Engineer: The binder covers a largely helical surface of the addiction module antidote protein from Sphingobium, where hydrophobic side chains lie among acidic ones, with loops at the edges. The binder is a nanobody, numbered sequentially along its chain.

Target: MMTIELTRFDAAAYLTEAEDQADLLAEALATGDVHVITQAIGIVARAHGMTELAQETGIKRQQLYRVLGPEGNPTLGTMLKLLPALGLRMRIEAAA

Starting nanobody: EVQLVESGGGLVQAGGSLRLSCVASGIKVESNAMAWYRQPPGNERDWVATIFIRFIFYADSVKGRFTVSRDNAKNTLYLQMNSLEPEDTATYYCWDYFFPIWGQGTLVTVSS

Here is the predicted structure of the unmutated complex.
Amino acid sequence: MMTIELTRFDAAAYLTEAEDQADLLAEALATGDVHVITQAIGIVARAHGMTELAQETGIKRQQLYRVLGPEGNPTLGTMLKLLPALGLRMRIEAAA
Amino acid sequence: EVQLVESGGGLVQAGGSLRLSCVASGIKVESNAMAWYRQPPGNERDWVATIFIRFIFYADSVKGRFTVSRDNAKNTLYLQMNSLEPEDTATYYCWDYFFPIWGQGTLVTVSS
């Protein structure tokens, strides 16, 4: 609660295209690692704009930083709010 | 406990090269979003580069001159700095976005 900006991803300025954002998330999801996936969502959220995302989802900006930070493990419910606001959706594919 | 230890800094002439290392413990460099930052004397920290999974991003001021890499077996992040200029003089830090901690830094001085 001491600050409203817990982490910063300066590369977000270089990740503005939806295609690049989707590629990053797909790569992270393929790892099966919640830690990696949470970081990837946080990166895309910062590229979108955390203030805008908070407004669109109804999640407070500080909560977004906490949920997508080092101790974060966003719930499925949270994911279902975040992804549409980011212009993204989940698709399930059969494994080989 | 998460720790980041930078090394490899020193005095080098303009046009020279230097490779910095960041040895990590408590996290895995292969799976974390990690970055290099630098703090010139008397100035704020500036972003240099970021690596996350297979994606690598560079600040415009270092693009083409600096290369980030990692050795997953040694849990070490590298910054290869080529064509160094006096304005590259700074304390260089590695950074872990998931556990937002700073290492102690390593000083790079580029003389003309």
């Amino acid at each position: 609660m001491m600050t409203i900006e817990l982490t910063r991803f300066d590369a977000a300025a270089y990740l503005t295209e939806a295609e690049d954002q989707a590629d990053l998330l797909a790569e992270a999801l393929a790892t099966g690692d919640v830690h990696v996936i949470t970081q990837a969502i946080g990166i895309v959220a910062r590229a979108h704009g955390m203030t805008e995302l908070a407004q669109e989802t109804g999640i407070k900006r500080q909560q977004l930083y906490r949920v997508l930070g080092p101790e974060g493990n966003p719930t499925l419910g949270t994911m279902l709010k975040l992804l549409p606001a980011l212009g993204l959706r989940m698709r399930i594919e059969a494994a080989a | 406990e998460v720790q980041l230890v930078e090394s490899g800094g020193g005095l080098v002439q303009a046009g020279g090269s230097l490779r910095l290392s960041c040895v990590a413990s408590g996290i895995k460099v292969e799976s974390n979003a990690m970055a290099w930052y630098r703090q010139p004397p008397g100035n704020e920290r500036d972003w240099v580069a970021t690596i996350f999974i297979r994606f690598i991003f560079y600040a415009d001021s270092v693009k083409g001159r600096f290369t980030v890499s990692r050795d997953n077996a040694k849990n070490t992040l590298y910054l290869q700095m080529n064509s160094l200029e006096p304005e590259d003089t700074a304390t260089y830090y590695c950074w872990d976005y998931f556990f937002p901690i700073w290492g102690q830094g390593t000083l790079v001085t580029v003389s003309s």

Analyst: The structures and all effects on binding discussed here are computed by a prediction model, not measured.

Engineer: What happens with F55W in CDR2 and F98R in CDR3?

Analyst: The pair is predicted to be neutral, so the starting design stays. Trp55 keeps the phenylalanine's contacts with the target's Asp23, Leu24 and Glu27, reaches Leu15 and Asp20, and hydrogen-bonds to Glu27. Arg98 gives up the target's Gln39 and hydrogen-bonds to His35. The pose shifts and some contacts elsewhere disappear, perhaps offsetting these gains.

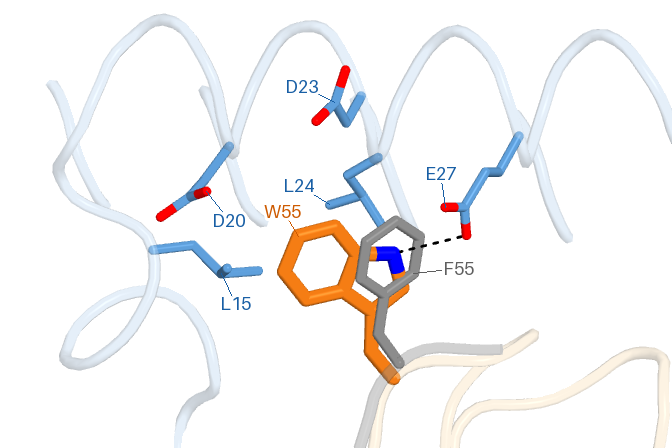
F55W, with the old side chain gray, the new one orange, and target residues Leu15, Asp20, Asp23, Leu24 and Glu27 blue. In every panel, a dashed line is a polar contact in that particular model; some don't hold up in repeat predictions, and the text doesn't count them.

Engineer: And A33G in CDR1, with Y58F and A59H in CDR2?

Analyst: That variant is expected to be a weaker binder, and the model cannot place it reliably. Ala33's backbone originally hydrogen-bonds to the target's Gln39, while the other two positions only graze Tyr14. Glycine might loosen CDR1, but the contacts don't settle the cause.

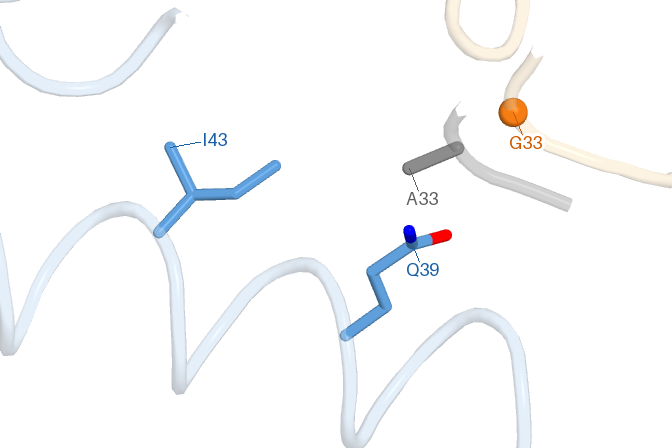
A33G beside target residues Gln39 and Ile43.

Engineer: How do F52R and F55H fare, both in CDR2?

Analyst: They are predicted to be highly deleterious, leaving no dependable pose. The binder's Phe52 normally sits among the target's Leu24, Val36, Gln39, Ala40 and Ile43, with Phe55 also against Leu24. Charged or polar replacements probably suit this mostly hydrophobic patch poorly.

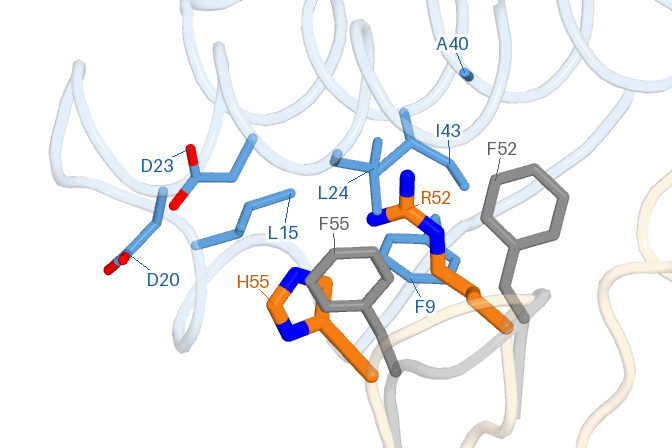
F52R and F55H laid onto the earlier pose, near target residues Leu15, Leu24, Ala40 and Ile43.

Engineer: What about I53A in CDR2 with F98Y?

Analyst: The variant is far inferior by the score, and its placement is uncertain. Ile53 rests on the target's Glu27 and Ala28, and Phe98 on Gln39 and Pro70. Alanine removes much of the carbon surface at 53, a plausible cost, though the added hydroxyl at 98 could also contribute.

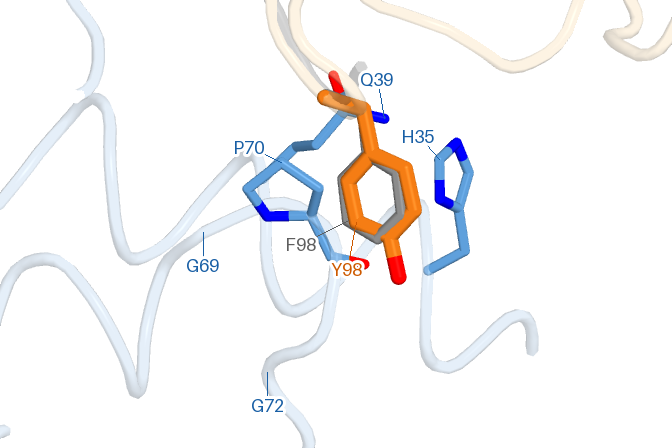
F98Y laid onto the earlier pose, near target residues His35, Gln39 and Pro70.

Engineer: Suppose I53N comes with its neighbor R54K.

Analyst: A much weaker binder is expected, with no trustworthy pose. Asparagine puts a polar amide where Ile53 meets the target's Ala28. Lysine keeps the positive charge with which Arg54 forms a salt bridge to the target's Glu27, but differs in reach and hydrogen bonding. Either change could unsettle CDR2.

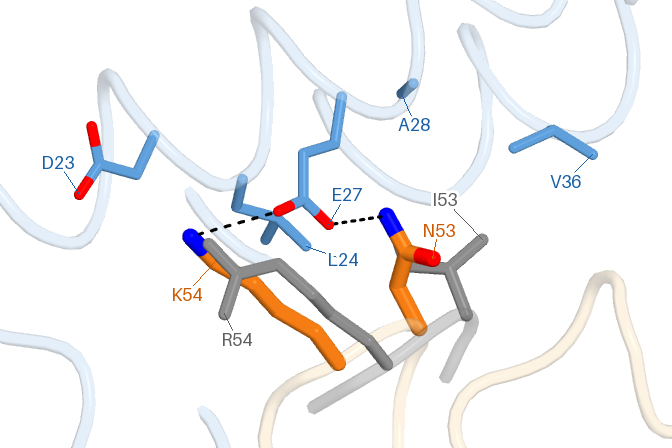
I53N and R54K near target residues Leu24, Glu27 and Ala28.

Engineer: What does S31K do in CDR1?

Analyst: It is predicted to be beneficial, and this becomes the best design so far. Ser31 only brushes the target's His35, Val36 and Gln39. Lys31 lies against Val36, forms a salt bridge with Asp33, and hydrogen-bonds to Gln39 through its backbone. This lone edit earns the credit, probably because lysine offers both a carbon stem for the valine and a charged tip for the aspartate.

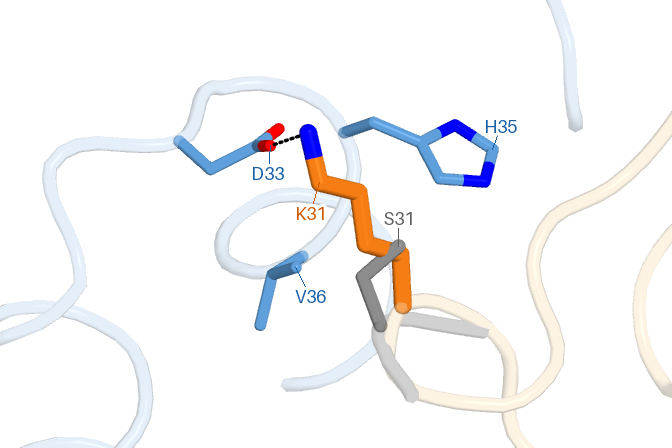
S31K with target residues Asp33, His35 and Val36.

Engineer: With Lys31 in place, how do F98S and P100D in CDR3 compare?

Analyst: The variant is superior by the score, so both edits are carried forward. Ser98 still touches the target's Gln39 and Pro70, but drops the contacts that Phe98 makes with His35 and Gly69 in the preceding design. The binder's Tyr97 gains Gln39. Neither residue at 100 touches the target steadily here, so the contacts don't clearly explain the gain.

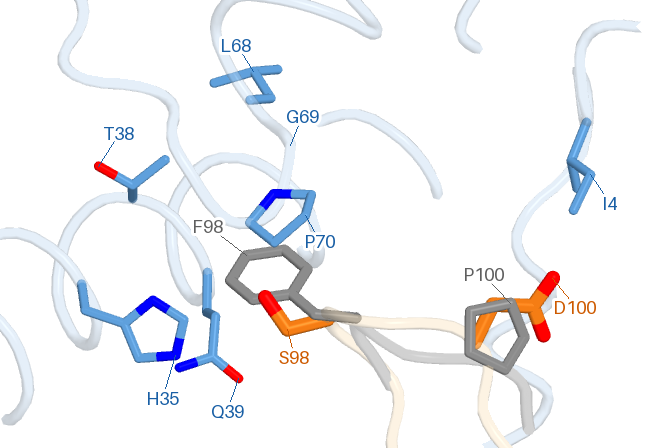
F98S and P100D with target residues His35, Gln39, Gly69 and Pro70.

Engineer: What comes of F52N together with W95M in CDR3?

Analyst: They are predicted to be very harmful, and the model finds no convincing pose. Phe52 loses its ring in the hydrophobic patch, and Trp95 loses the ring that lies against the target's Thr7 and Arg8. Asparagine is small and polar, and methionine is narrow and flexible, so both sites may be underfilled.

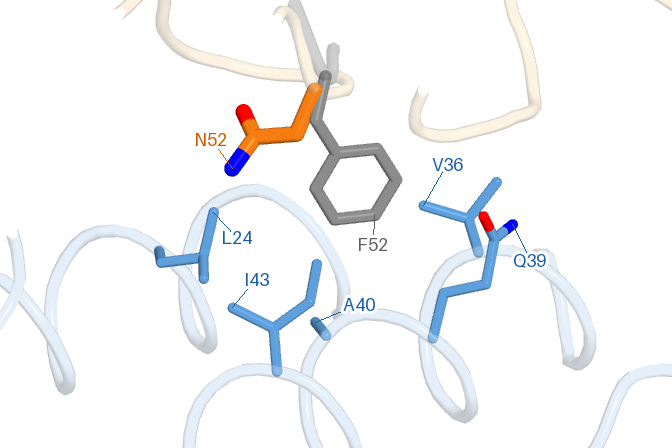
F52N laid onto the earlier pose, among target residues Leu24, Val36, Gln39, Ala40 and Ile43.

Engineer: Take I53R, F55Y and F57L, all in CDR2.

Analyst: That combination is far inferior by the score. Arg53 forms a salt bridge with the target's Glu27 but loses Ala28, while the binder's Arg54 loses its own bridge to Glu27. Tyr55 trades the target's Asp23 and Glu27 for Leu15, and Leu57 keeps Ala11 but loses Leu15. The new charge seems merely to replace an existing pairing while the surrounding fit suffers.

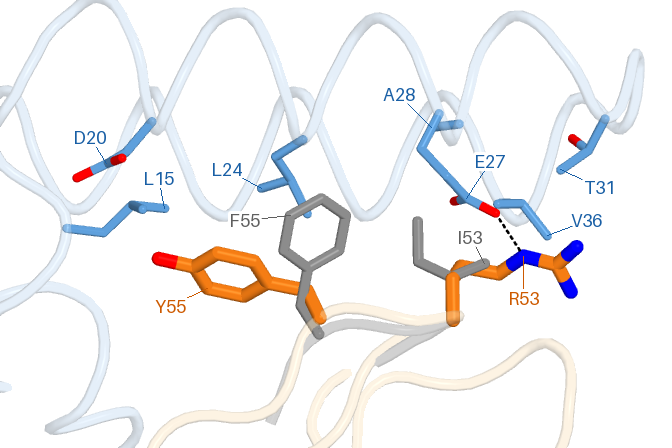
I53R and F55Y with target residues Leu15, Leu24, Glu27, Ala28 and Val36.

Engineer: And F52M, with Y97L and S98K in CDR3?

Analyst: This variant is expected to be a much weaker binder, and it cannot be positioned with confidence. Methionine is hydrophobic but lacks Phe52's flat ring. Leucine removes the Tyr97 ring, which touches target residues including Phe9, Ile43 and Arg46, along with its hydrogen bond to Arg46. Lys98 adds length and charge near the target's Pro70. Their effects can't be separated.

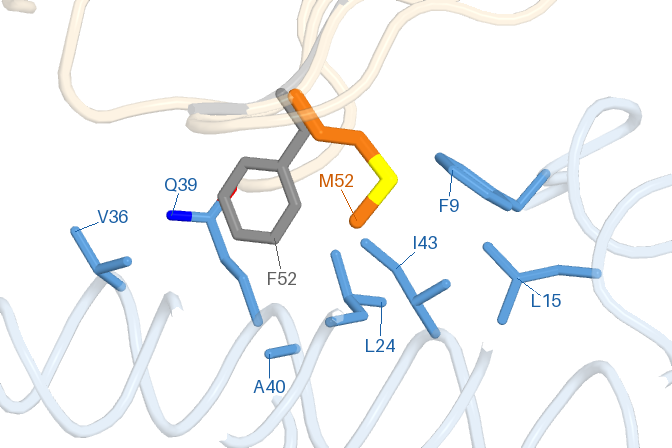
F52M laid onto the earlier pose, among target residues Leu24, Val36, Ala40 and Ile43.

Engineer: How about F57L, Y58H and F99M, the last in CDR3?

Analyst: These are predicted to be harmless but bring no gain, so they are not kept. Leu57 again holds the target's Ala11 and loses Leu15. His58 gives up a marginal touch on Tyr14, and Met99 rests on Pro70 as Phe99 does. This suggests some tolerance at these positions, and that F57L alone is unlikely to explain the earlier large drop.

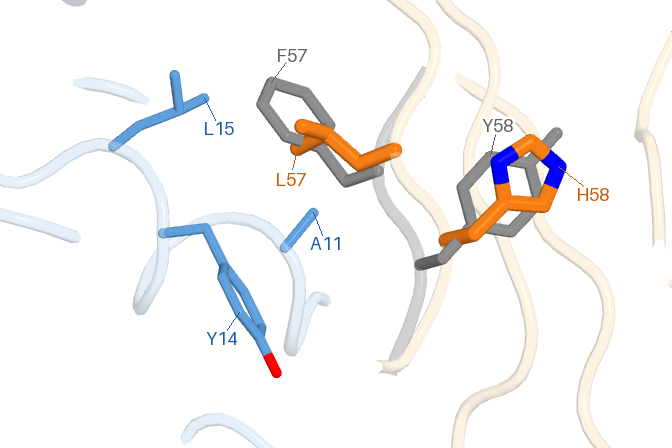
F57L and Y58H near target residues Ala11, Tyr14 and Leu15.

Engineer: What follows from A33V, T50A in CDR2, and F99Y?

Analyst: A stronger binder is expected, and all three edits join the best design so far. Val33 exchanges the backbone hydrogen bond to the target's Gln39 for contact with Phe9. Ala50 keeps Phe9 but releases Ala11. The binder's Phe57 and Trp95 also reach Phe9, while Tyr97 leaves Gln39 and Ile43 and gains Asp10. Tyr99 stays on the target's Pro70 and adds a hydrogen bond to Glu71. Either that bond or a better hydrophobic enclosure of Phe9 could account for the gain.

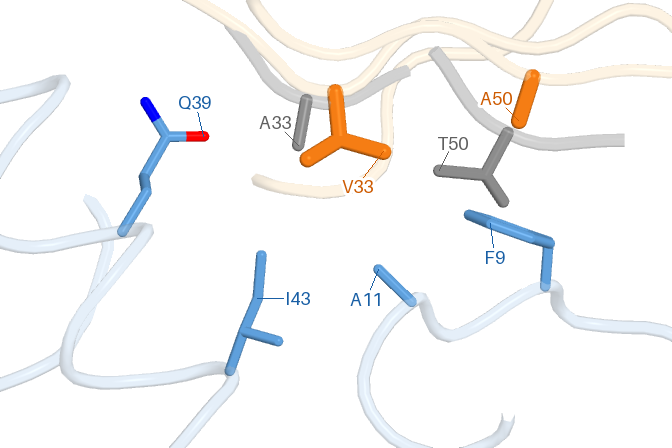
A33V and T50A with target residues Phe9, Ala11, Gln39 and Ile43.

Engineer: On that background, what do K31L and F57Y do?

Analyst: Together they are predicted to be deleterious. Leu31 preserves the contacts with the target's Asp33 and Val36 and the backbone bond to Gln39, but cannot form the salt bridge. Tyr57 keeps the target's Phe9, Ala11 and Tyr14 while losing Leu15. The missing charge is a likely cause, although it isn't isolated.

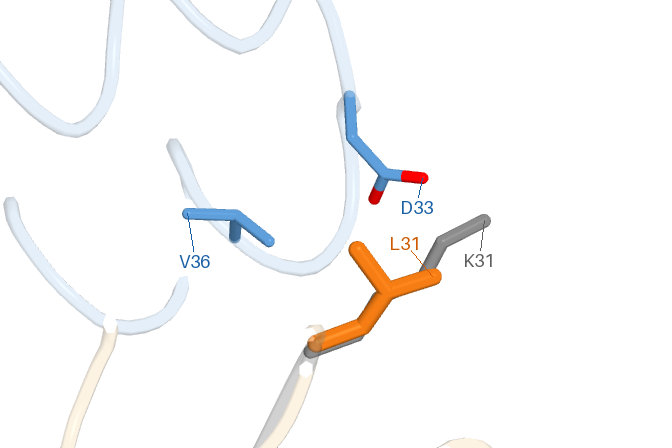
K31L beside target residues Asp33 and Val36.

Engineer: And K31T with F55S?

Analyst: That pair is inferior by the score. Thr31 retains the target's Val36 and the backbone bond to Gln39, but loses Asp33 altogether. Ser55 hardly reaches Leu24 and Glu27, which the phenylalanine covers. Both shorter side chains give something up, and new framework contacts with the target's Leu6 apparently don't compensate.

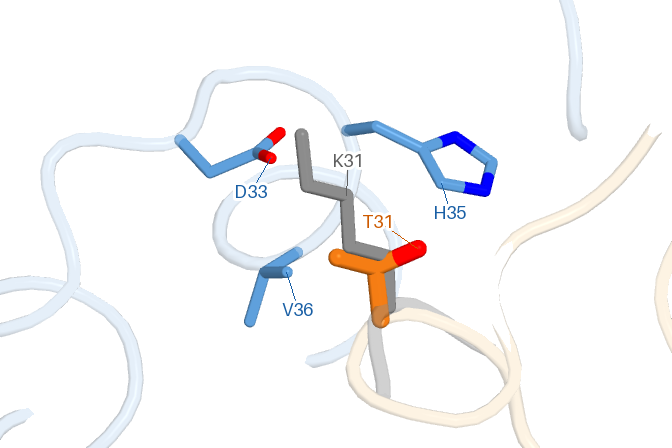
K31T near target residues Asp33, His35 and Val36.

Engineer: What is the effect of Y97F by itself?

Analyst: It is predicted to be neutral, and Tyr97 stays. Phe97 lies against the target's Asp10 and Arg46 just as tyrosine does, losing only the hydrogen bond to Arg46. The hydroxyl therefore seems to add little, perhaps because water can satisfy arginine about as well.

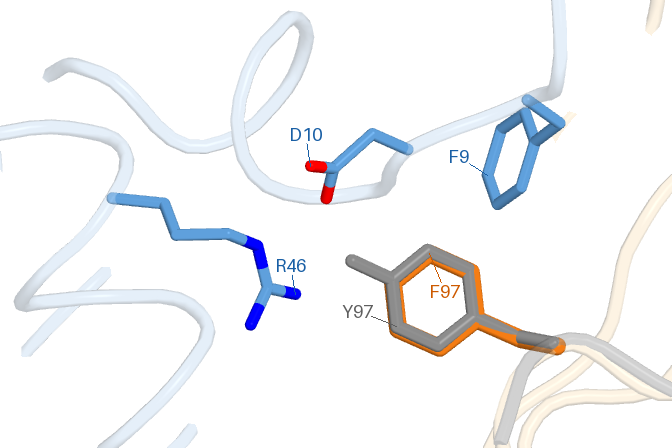
Y97F with target residues Phe9, Asp10 and Arg46.

Engineer: What if Y97F is combined with F52Y and F57I?

Analyst: The result is expected to be a far weaker binder. Tyr52 hydrogen-bonds to the backbone of the target's Val36 and keeps Leu24 and Ala40, but no longer rests against Val36, Gln39 or Ile43. Ile57 retains only the target's Tyr14, and Phe97 only Arg46. Since Y97F alone changes little, suspicion falls on CDR2, where a new hydrogen bond seems poor compensation for lost hydrophobic contact.

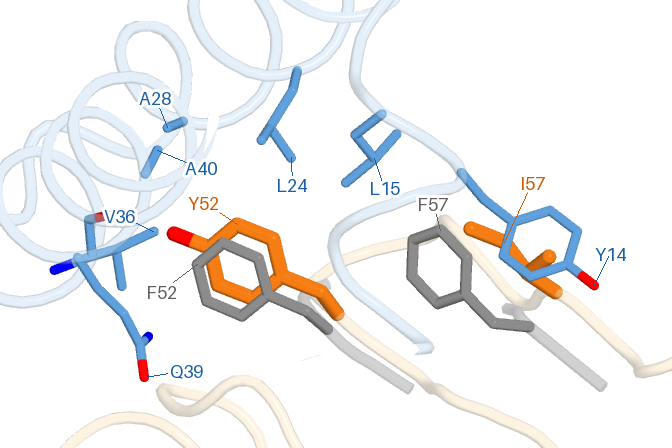
F52Y and F57I with target residues Tyr14, Leu15, Leu24, Val36, Gln39 and Ala40.

Engineer: How do F52E, F55W and D100E turn out?

Analyst: They are predicted to be severely harmful. Glu52 keeps only Leu24 from the target's hydrophobic patch and brings a negative charge close to Glu27. Trp55 moves to the target's Leu15 and Asp20, leaving Asp23, Leu24 and Glu27. Glu100 preserves the salt bridge with the target's Arg8 that Asp100 makes in the best design so far. Trp55 appears in an earlier neutral variant, so Glu52 is the likeliest cause.

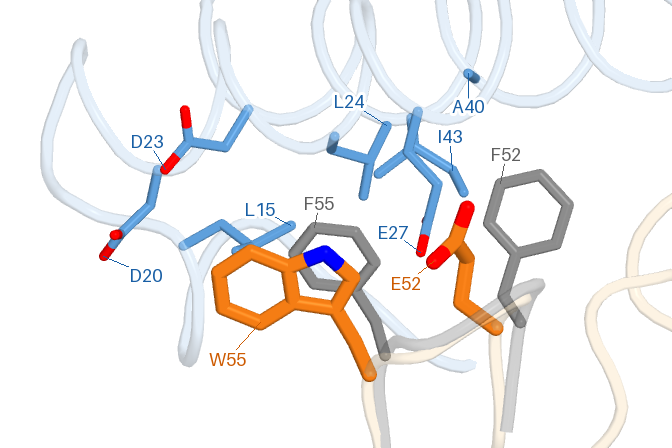
F55W and F52E with target residues Leu15, Asp20, Leu24, Glu27, Ala40 and Ile43.

Engineer: Which design is best overall?

Analyst: The one carrying S31K, A33V, T50A, F98S, F99Y and P100D. It is far superior to the start by the score, and its interface is predicted with confidence.

Final nanobody: EVQLVESGGGLVQAGGSLRLSCVASGIKVEKNVMAWYRQPPGNERDWVAAIFIRFIFYADSVKGRFTVSRDNAKNTLYLQMNSLEPEDTATYYCWDYSYDIWGQGTLVTVSS

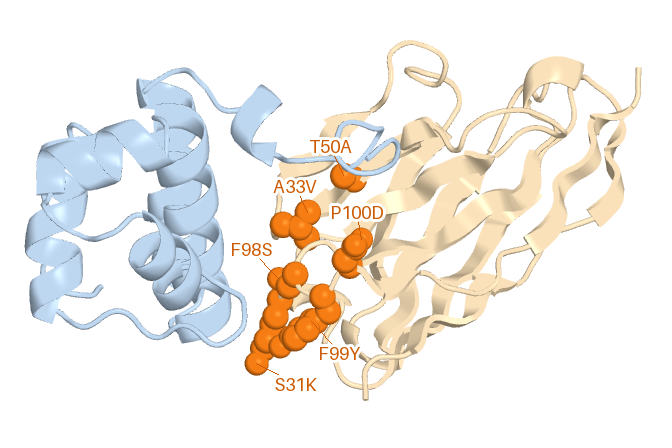
The final complex, with the target pale blue, the binder pale orange, and side chains that differ from the start as orange spheres.

Engineer: So what does this target want from a binder?

Analyst: The predictions favor a hydrophobic center with matched charges around it. In CDR2, they favor Phe52 among the target's Leu24, Val36, Ala40 and Ile43, Ile53 against Ala28, and a large aromatic at 55 over Leu24. The target's Phe9 suits a nonpolar surround, supplied by the binder's Val33, Trp47, Ala50, Phe57 and Trp95.

Around that center, the binder's Lys31 pairs with the target's Asp33, Arg54 with Glu27, and Asp100 with Arg8. Only the Lys31 edit is assessed alone. In CDR3, either aromatic tried at 97 serves against the target's Arg46, a small serine suffices at 98, and Tyr99 reaches Pro70 and Glu71.

The predictions argue against replacing Phe52 or Ile53, since every such variant fares far worse, though always alongside other edits. They also disfavor removing the positive charge at 31, placing an acid close to the target's Glu27, and giving up the hydrophobic fit of CDR2 for a new polar bond.